Designing a nanobody against a penicillinase repressor

The target is a penicillinase repressor from Pseudonocardiaceae, possibly a single domain of it.

Target sequence: MRGDLETKILEVLWSTERPLYVRDVLLRINEQRDMPLAYTTVLTVLKRLTDKGAAIRKRTGRSFVYSPAAEDEAALAVRGVLHQHGEAAVMHFVKQASADPRLREELRLTANIS

Starting nanobody, numbered sequentially along the chain: QVQLVETGGGLVQAGGSLRLSCATSGFLSSSYRSGWYRQAPGKERELVASIVNAYNIYYADSVKGRFTISRDNAKNTISLEMNSLKPDDTAVYYCNITPRLTGRPINWGQGTQVTVSS

All structures and binding outcomes here come from prediction rather than measurement.

1. Q: The binder's Ala54, in CDR2, makes a backbone hydrogen bond to target Gln32. Is Ala54Arg predicted to favor or disfavor binding? A: It is predicted to disfavor it. The model cannot place the variant reliably, so contacts offer no explanation. The starting design remains the incumbent, the best so far.

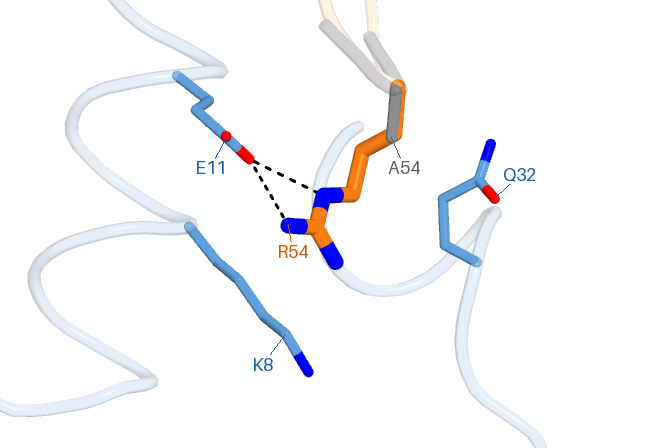
Ala54Arg near target Lys8, Glu11 and Gln32, with the old side chain gray, the new one orange and target residues blue. In every panel, a dashed line is a polar contact in that particular model; the text goes by what most predictions agree on, which may be fewer bonds.

2. Q: Arg100, in CDR3, hydrogen-bonds to the backbone of target Trp14. Would Arg100Asn be expected to raise or lower binding? A: Raise it, most likely. Asn100 bonds to target Asp72 instead, and its short amide may suit that carboxylate in this pose. This design becomes the incumbent.

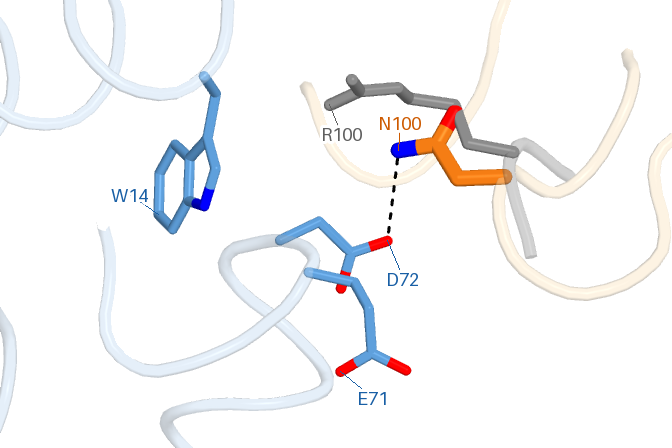
Arg100Asn near target Trp14, Glu71 and Asp72.

3. Q: Ser30, in CDR1, grazes target Glu11, Asp72 and Glu73, while Ala54 bonds to target Gln32 and Asn100 to target Asp72. How would modelled affinity compare after Ser30Asp/Ala54Arg/Asn100Arg? A: Predicted affinity is far lower, with no dependable binding geometry. The substitutions cannot be judged separately, and the incumbent stands.

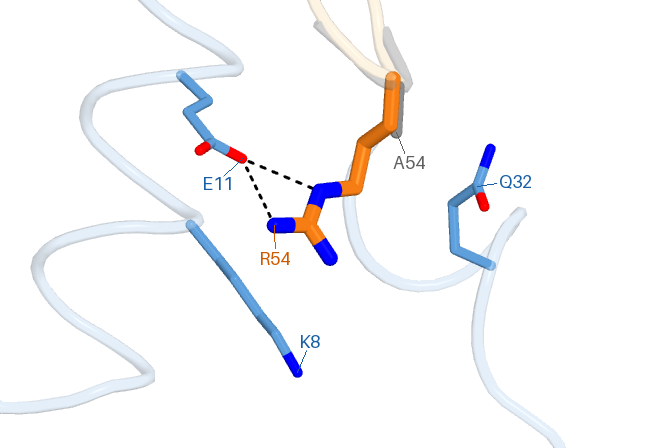
Ala54Arg near target Lys8, Glu11 and Gln32.

4. Q: Neither Ser34 in CDR1 nor Val52 in CDR2 steadily touches the target. Which way, if any, would Ser34Met/Val52Ile move computed binding? A: Sharply downward, in the prediction. Placement becomes uncertain and the pair is dropped. Contacts do not explain this, though extra bulk might disturb the binder's own loops.

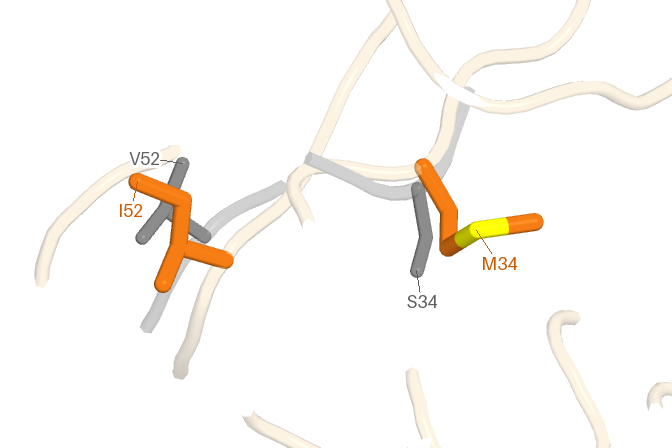
Val52Ile/Ser34Met overlaid on the earlier pose, with no target residue close enough to draw.

5. Q: Val52 has no steady partner, Asn56 in CDR2 brushes target Trp14 and Ser15, and Asn100 bonds to target Asp72. Is Val52Ile/Asn56Gly/Asn100Arg expected to favor binding? A: It is predicted to disfavor it. Ile52 rests against target Ser15, Gly56 skims that residue, and Arg100 returns to the target's Trp14 backbone. Undoing the gain of design 2 may account for the decline. The incumbent stays.

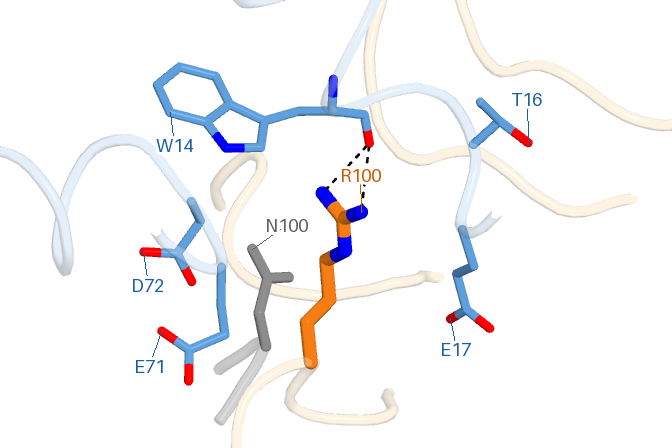
Asn100Arg near target Trp14, Glu17, Glu71 and Asp72.

6. Q: Ser31, in CDR1, hydrogen-bonds to the backbone of target Ala74, and Ala54 bonds to target Gln32. Would Ser31Ala/Ala54Arg raise or lower predicted binding? A: Most likely lower it greatly. No trustworthy complex emerges, and the pair is discarded. Alanine lacks serine's hydroxyl, but Arg54 has already fared poorly alone, so the cause is ambiguous.

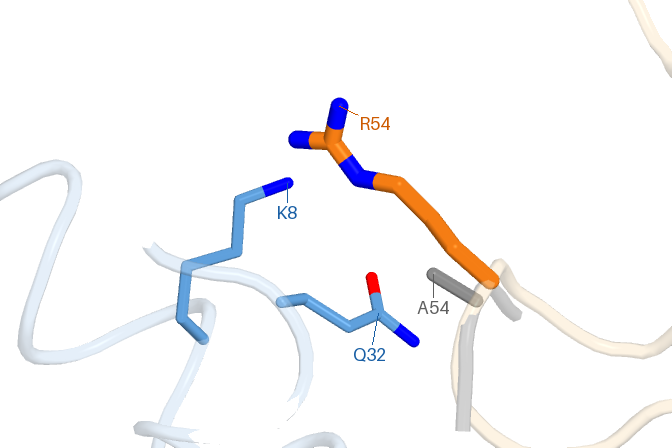
Ala54Arg overlaid on the earlier pose, near target Lys8 and Gln32.

7. Q: Ser31 and Ala54 bond to target Ala74 and Gln32, and Leu101 in CDR3 lightly touches target Glu71. How would a Ser31Asp/Ala54Gly/Leu101Gln version compare? A: Its computed affinity is much lower and its position unresolved, so it is set aside. Aspartate near the target's acidic Glu71 to Glu73 stretch is one possible cause.

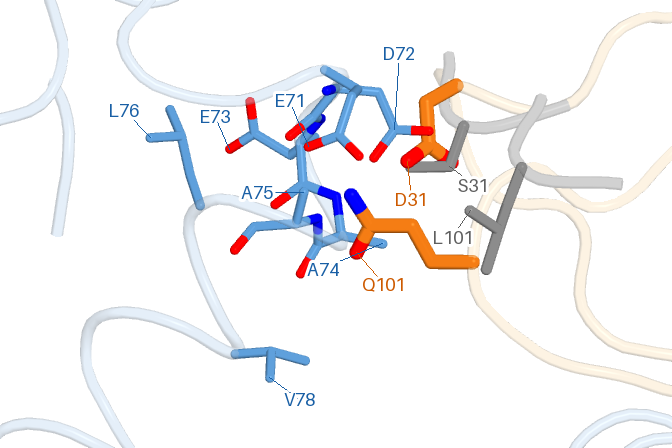
Ser31Asp/Leu101Gln overlaid on the earlier pose, near target Glu71 to Leu76 and Val78.

8. Q: Ser30 lies at the fringe of target Glu11, Asp72 and Glu73. In what direction would Ser30Asp alone move predicted binding? A: Steeply downward, the model suggests, with no settled pose. In the incumbent's orientation, a carboxylate here would face acidic neighbors and might be repelled or crowded. Serine stays.

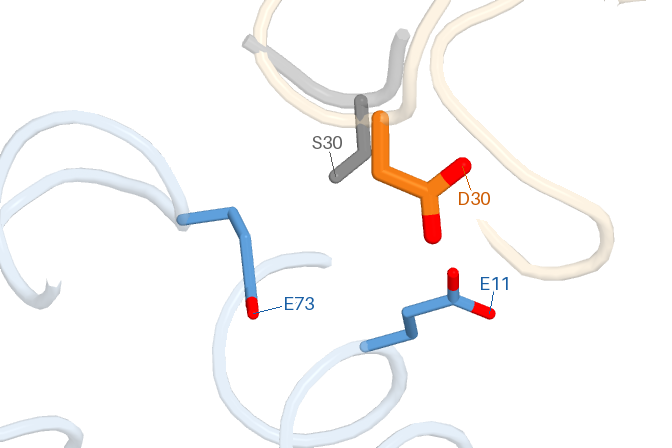
Ser30Asp overlaid on the earlier pose, near target Glu11 and Glu73.

9. Q: With Ser30 beside those same target acids, is Ser30Asn expected to favor or disfavor binding? A: It is predicted to disfavor it strongly, leaving placement doubtful. Asparagine is neutral and about the size of aspartate, so charge alone cannot explain both results. This orientation may need a small residue here, and serine is kept.

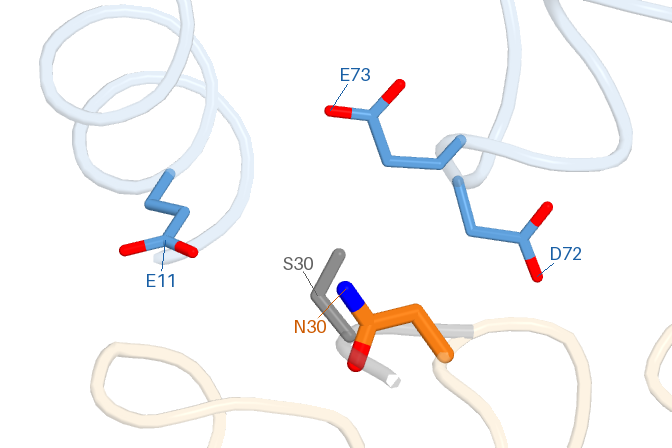
Ser30Asn near target Glu11, Asp72 and Glu73.

10. Q: Arg104, in CDR3, makes only glancing contact with target Leu109. Would Arg104Trp be expected to raise or lower binding? A: Probably lower it a great deal. The complex is poorly defined, and so faint a contact does not explain why. Arg104 is retained.

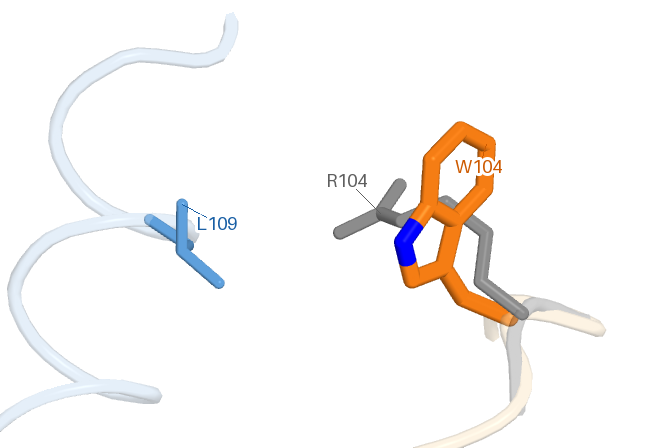
Arg104Trp overlaid on the earlier pose, near target Leu109.

11. Q: Phe27 in CDR1 rests on target Arg102 and Leu103. In CDR2, Asn53 lies against target Glu11, while Tyr55 nestles among target Glu11, Val12, Arg28, Ile29 and Gln32, its backbone bonding to Arg28. How would computed affinity compare after Phe27Tyr/Asn53Phe/Tyr55Phe? A: It is expected to be far lower. No reliable pose appears, and the incumbent holds. Removing polar groups near target Glu11 may contribute.

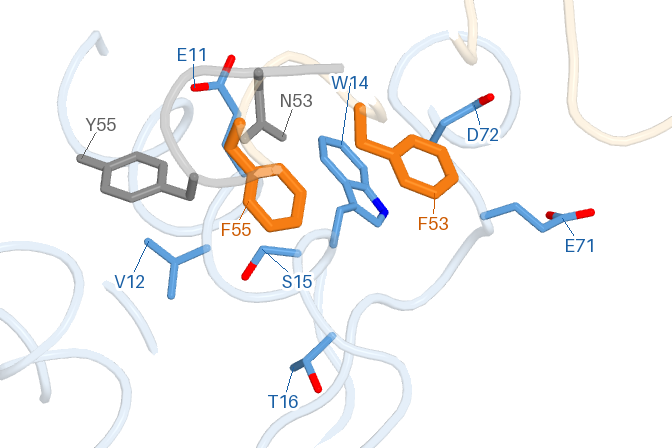
Tyr55Phe/Asn53Phe overlaid on the earlier pose, near target Glu11, Val12, Trp14 and Ser15.

12. Q: Ser30 skirts target Glu11, Asp72 and Glu73, and Ala54 bonds to target Gln32. Which way would Ser30Asp/Ala54Arg move modelled binding? A: Far downward, by prediction, without a credible docking position. Each substitution has fared poorly alone, and pairing them on this incumbent rescues neither. Both are left out.

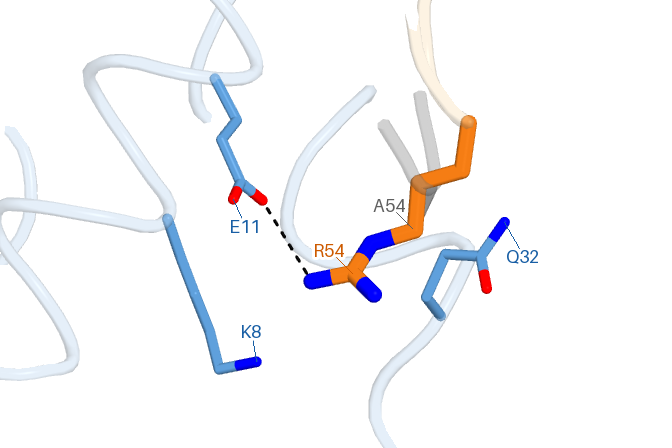
Ala54Arg near target Lys8, Glu11 and Gln32.

13. Q: Ser31 bonds to target Ala74, Asn53 touches target Glu11, and Tyr55 covers the patch around target Val12 and Ile29. Is Ser31Ala/Asn53Val/Tyr55Phe expected to favor binding? A: The prediction is strongly against it, and the pose is uncertain. Every substitution removes a hydrogen-bonding group, which may be costly on so polar a surface. None is adopted.

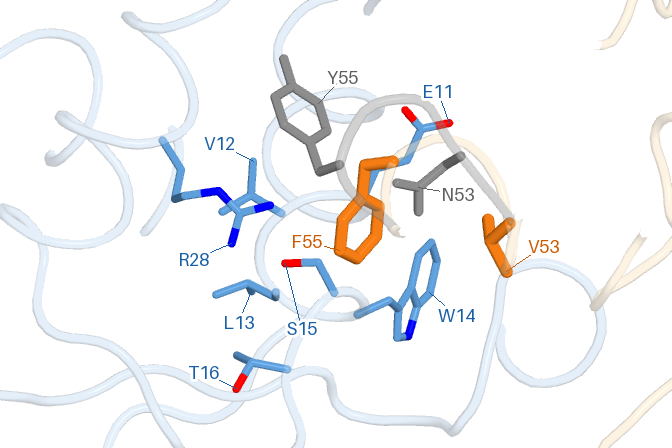
Tyr55Phe/Asn53Val overlaid on the earlier pose, near target Glu11, Val12, Ser15 and Arg28.

14. Q: Ser31 bonds to the target's Ala74 backbone. Would Ser31Glu raise or lower computed binding? A: Lower it markedly, in all likelihood. The model finds no convincing placement, perhaps because glutamate brings both length and negative charge toward target Asp72 and Glu73. The incumbent remains.

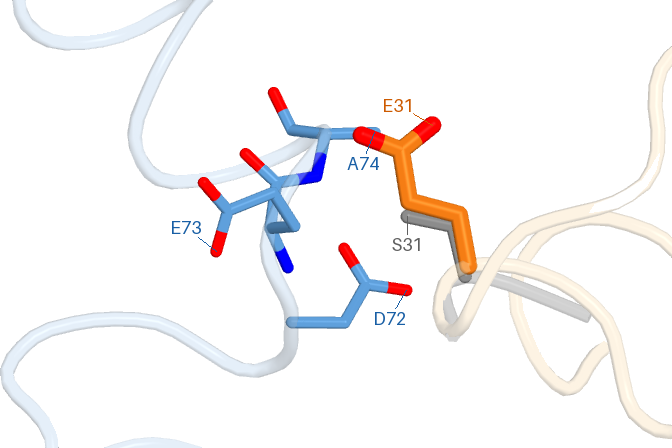
Ser31Glu overlaid on the earlier pose, near target Asp72, Glu73 and Ala74.

15. Q: Ser31 meets target Ala74, Asn53 meets target Glu11, and Tyr55 lies over target Val12 and Ile29. How would a Ser31Tyr/Asn53Asp/Tyr55Gly version compare? A: Modelled affinity is far lower and docking unreliable, so it is rejected. Losing the ring at 55 and placing an acid beside target Glu11 are both plausible causes.

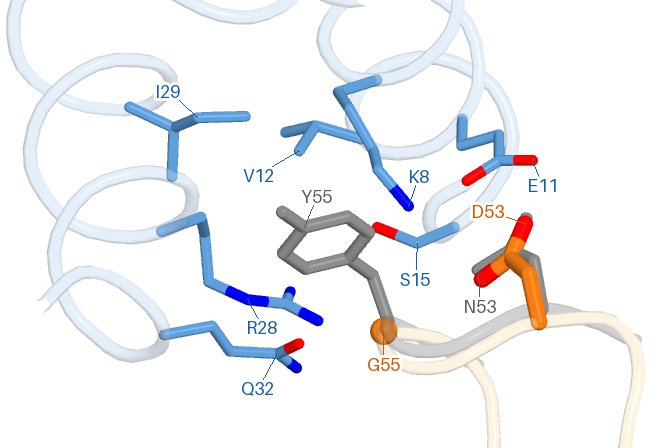
Tyr55Gly/Asn53Asp overlaid on the earlier pose, near target Glu11, Val12, Arg28 and Ile29.

16. Q: Ala54 bonds to target Gln32, Tyr55 contacts the patch that includes target Arg28, and Thr102 in CDR3 grazes target Glu106. Which way would Ala54Phe/Tyr55Arg/Thr102Ile move predicted binding? A: Sharply downward, as computed, with no clear pose. Arg55 could be repelled by target Lys8 and Arg28, though its effect is not isolated. The incumbent stands.

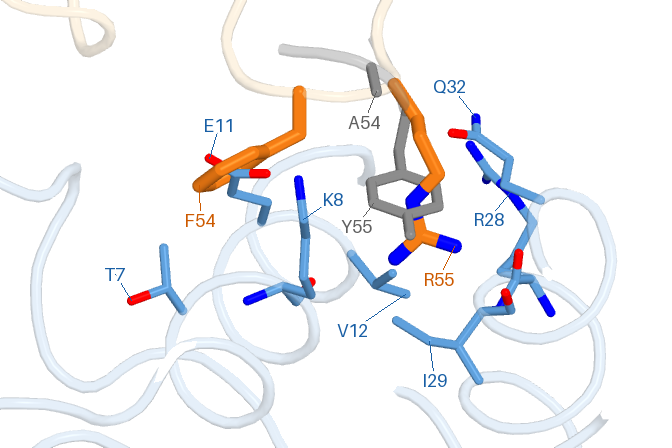
Tyr55Arg/Ala54Phe overlaid on the earlier pose, near target Lys8, Glu11, Arg28 and Gln32.

17. Q: Ser31 bonds to target Ala74, Tyr55 sits on target Val12 and Ile29, and Asn56 brushes target Trp14 and Ser15. Is Ser31Lys/Tyr55Asp/Asn56Phe expected to favor binding? A: It is predicted to disfavor it heavily, and placement is again doubtful. Aspartate may be a poor stand-in for a ring on those hydrophobic side chains. Nothing is carried forward.

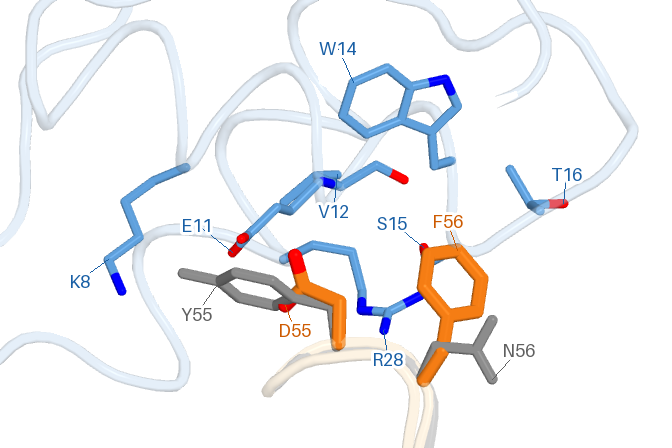
Tyr55Asp/Asn56Phe overlaid on the earlier pose, near target Glu11, Val12, Trp14 and Ser15.

18. Q: Ser31 bonds to target Ala74, Asn56 brushes target Trp14 and Ser15, and Asn100 bonds to target Asp72. Would Ser31Ala/Asn56Gly/Asn100Arg be expected to raise or lower binding? A: Raise it, most likely, and this becomes the incumbent. The binder shifts position. Ala31 presses against target Glu71 and Asp72, and Gly56 skims target Ser15. Arg100 bonds to the target backbone at Trp14 and Glu71 while lying along Trp14 and Glu17. Ser29 gains packing and a hydrogen bond with target Asp72, and Ser30 reaches target Trp14. Phe27 leaves target Leu103, and Tyr55 loses its backbone bond to target Arg28. Design 5 also carries Gly56 and Arg100, so having Ala31, or keeping Val52, may be what permits this fit.

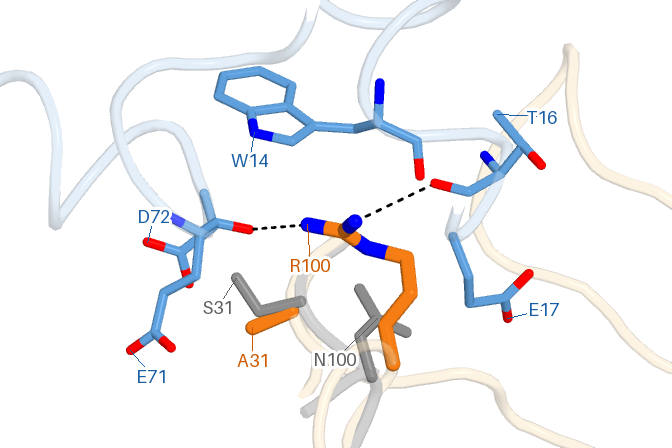
Asn100Arg/Ser31Ala, with the old binder overlaid on the new pose, near target Trp14, Glu17, Glu71 and Asp72.

19. Q: Ser30 now rests on target Trp14, and Ala54 still bonds to target Gln32. How would modelled affinity compare after Ser30Asp/Ala54Arg? A: Predicted affinity is higher, and both substitutions are kept. Asp30 stays against target Trp14. Arg54 retains the backbone bond, forms a salt bridge with target Glu11 and lies against target Lys8 despite their like charges. Arg33 gains a bond to the target's Ser15 backbone, while Tyr55 slips off target Arg28. The same pair fares badly in design 12, so the shifted pose probably accommodates Asp30 and lets the salt bridge form.

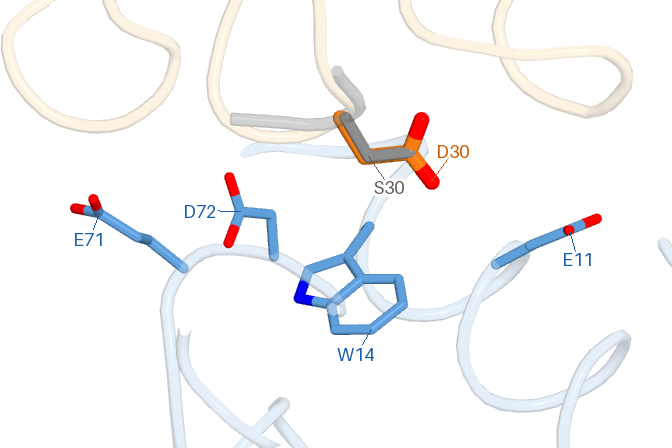
Ser30Asp near target Glu11, Trp14, Glu71 and Asp72.

Design 19 is the best overall, with a confidently modelled interface and predicted binding far better than the start. It differs from the starting nanobody by Ser30Asp/Ser31Ala/Ala54Arg/Asn56Gly.

Final sequence: QVQLVETGGGLVQAGGSLRLSCATSGFLSDAYRSGWYRQAPGKERELVASIVNRYGIYYADSVKGRFTISRDNAKNTISLEMNSLKPDDTAVYYCNITPRLTGRPINWGQGTQVTVSS

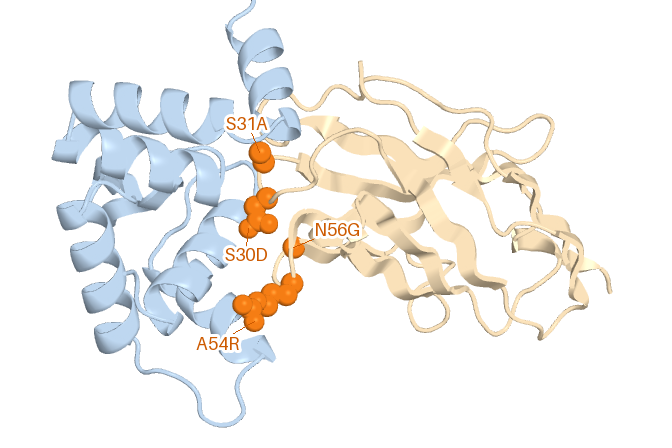
The final complex, with the target pale blue, the binder pale orange and side chains that differ from the start as orange spheres.

The predictions favor a binder that offers positive charge to the target's acids and close packing to its hydrophobic residues. In CDR2, they favor Tyr55 across target Lys8, Glu11, Val12, Ile29 and Gln32, with Arg54 pairing with Glu11, the Asn53 amide near the Glu11 backbone, and compact Val52 against target Ser15. Around target Trp14 and Glu17, they favor long, basic side chains: Arg100 packs there and bonds to the target backbone, and Arg33 forms a salt bridge with Glu17. Near target Glu71 and Asp72, they favor small residues, namely Ser29 for hydrogen bonding and Ala31 for packing.

They argue against large or charged residues at 31, tryptophan at 104 and replacing Tyr55, although all of these are tested only in the earlier pose, and Tyr55 never alone. Asp30 and Arg54 are favored only as a pair on the background of Ala31, Gly56 and Arg100, so a substitution is best judged in the pose it will occupy.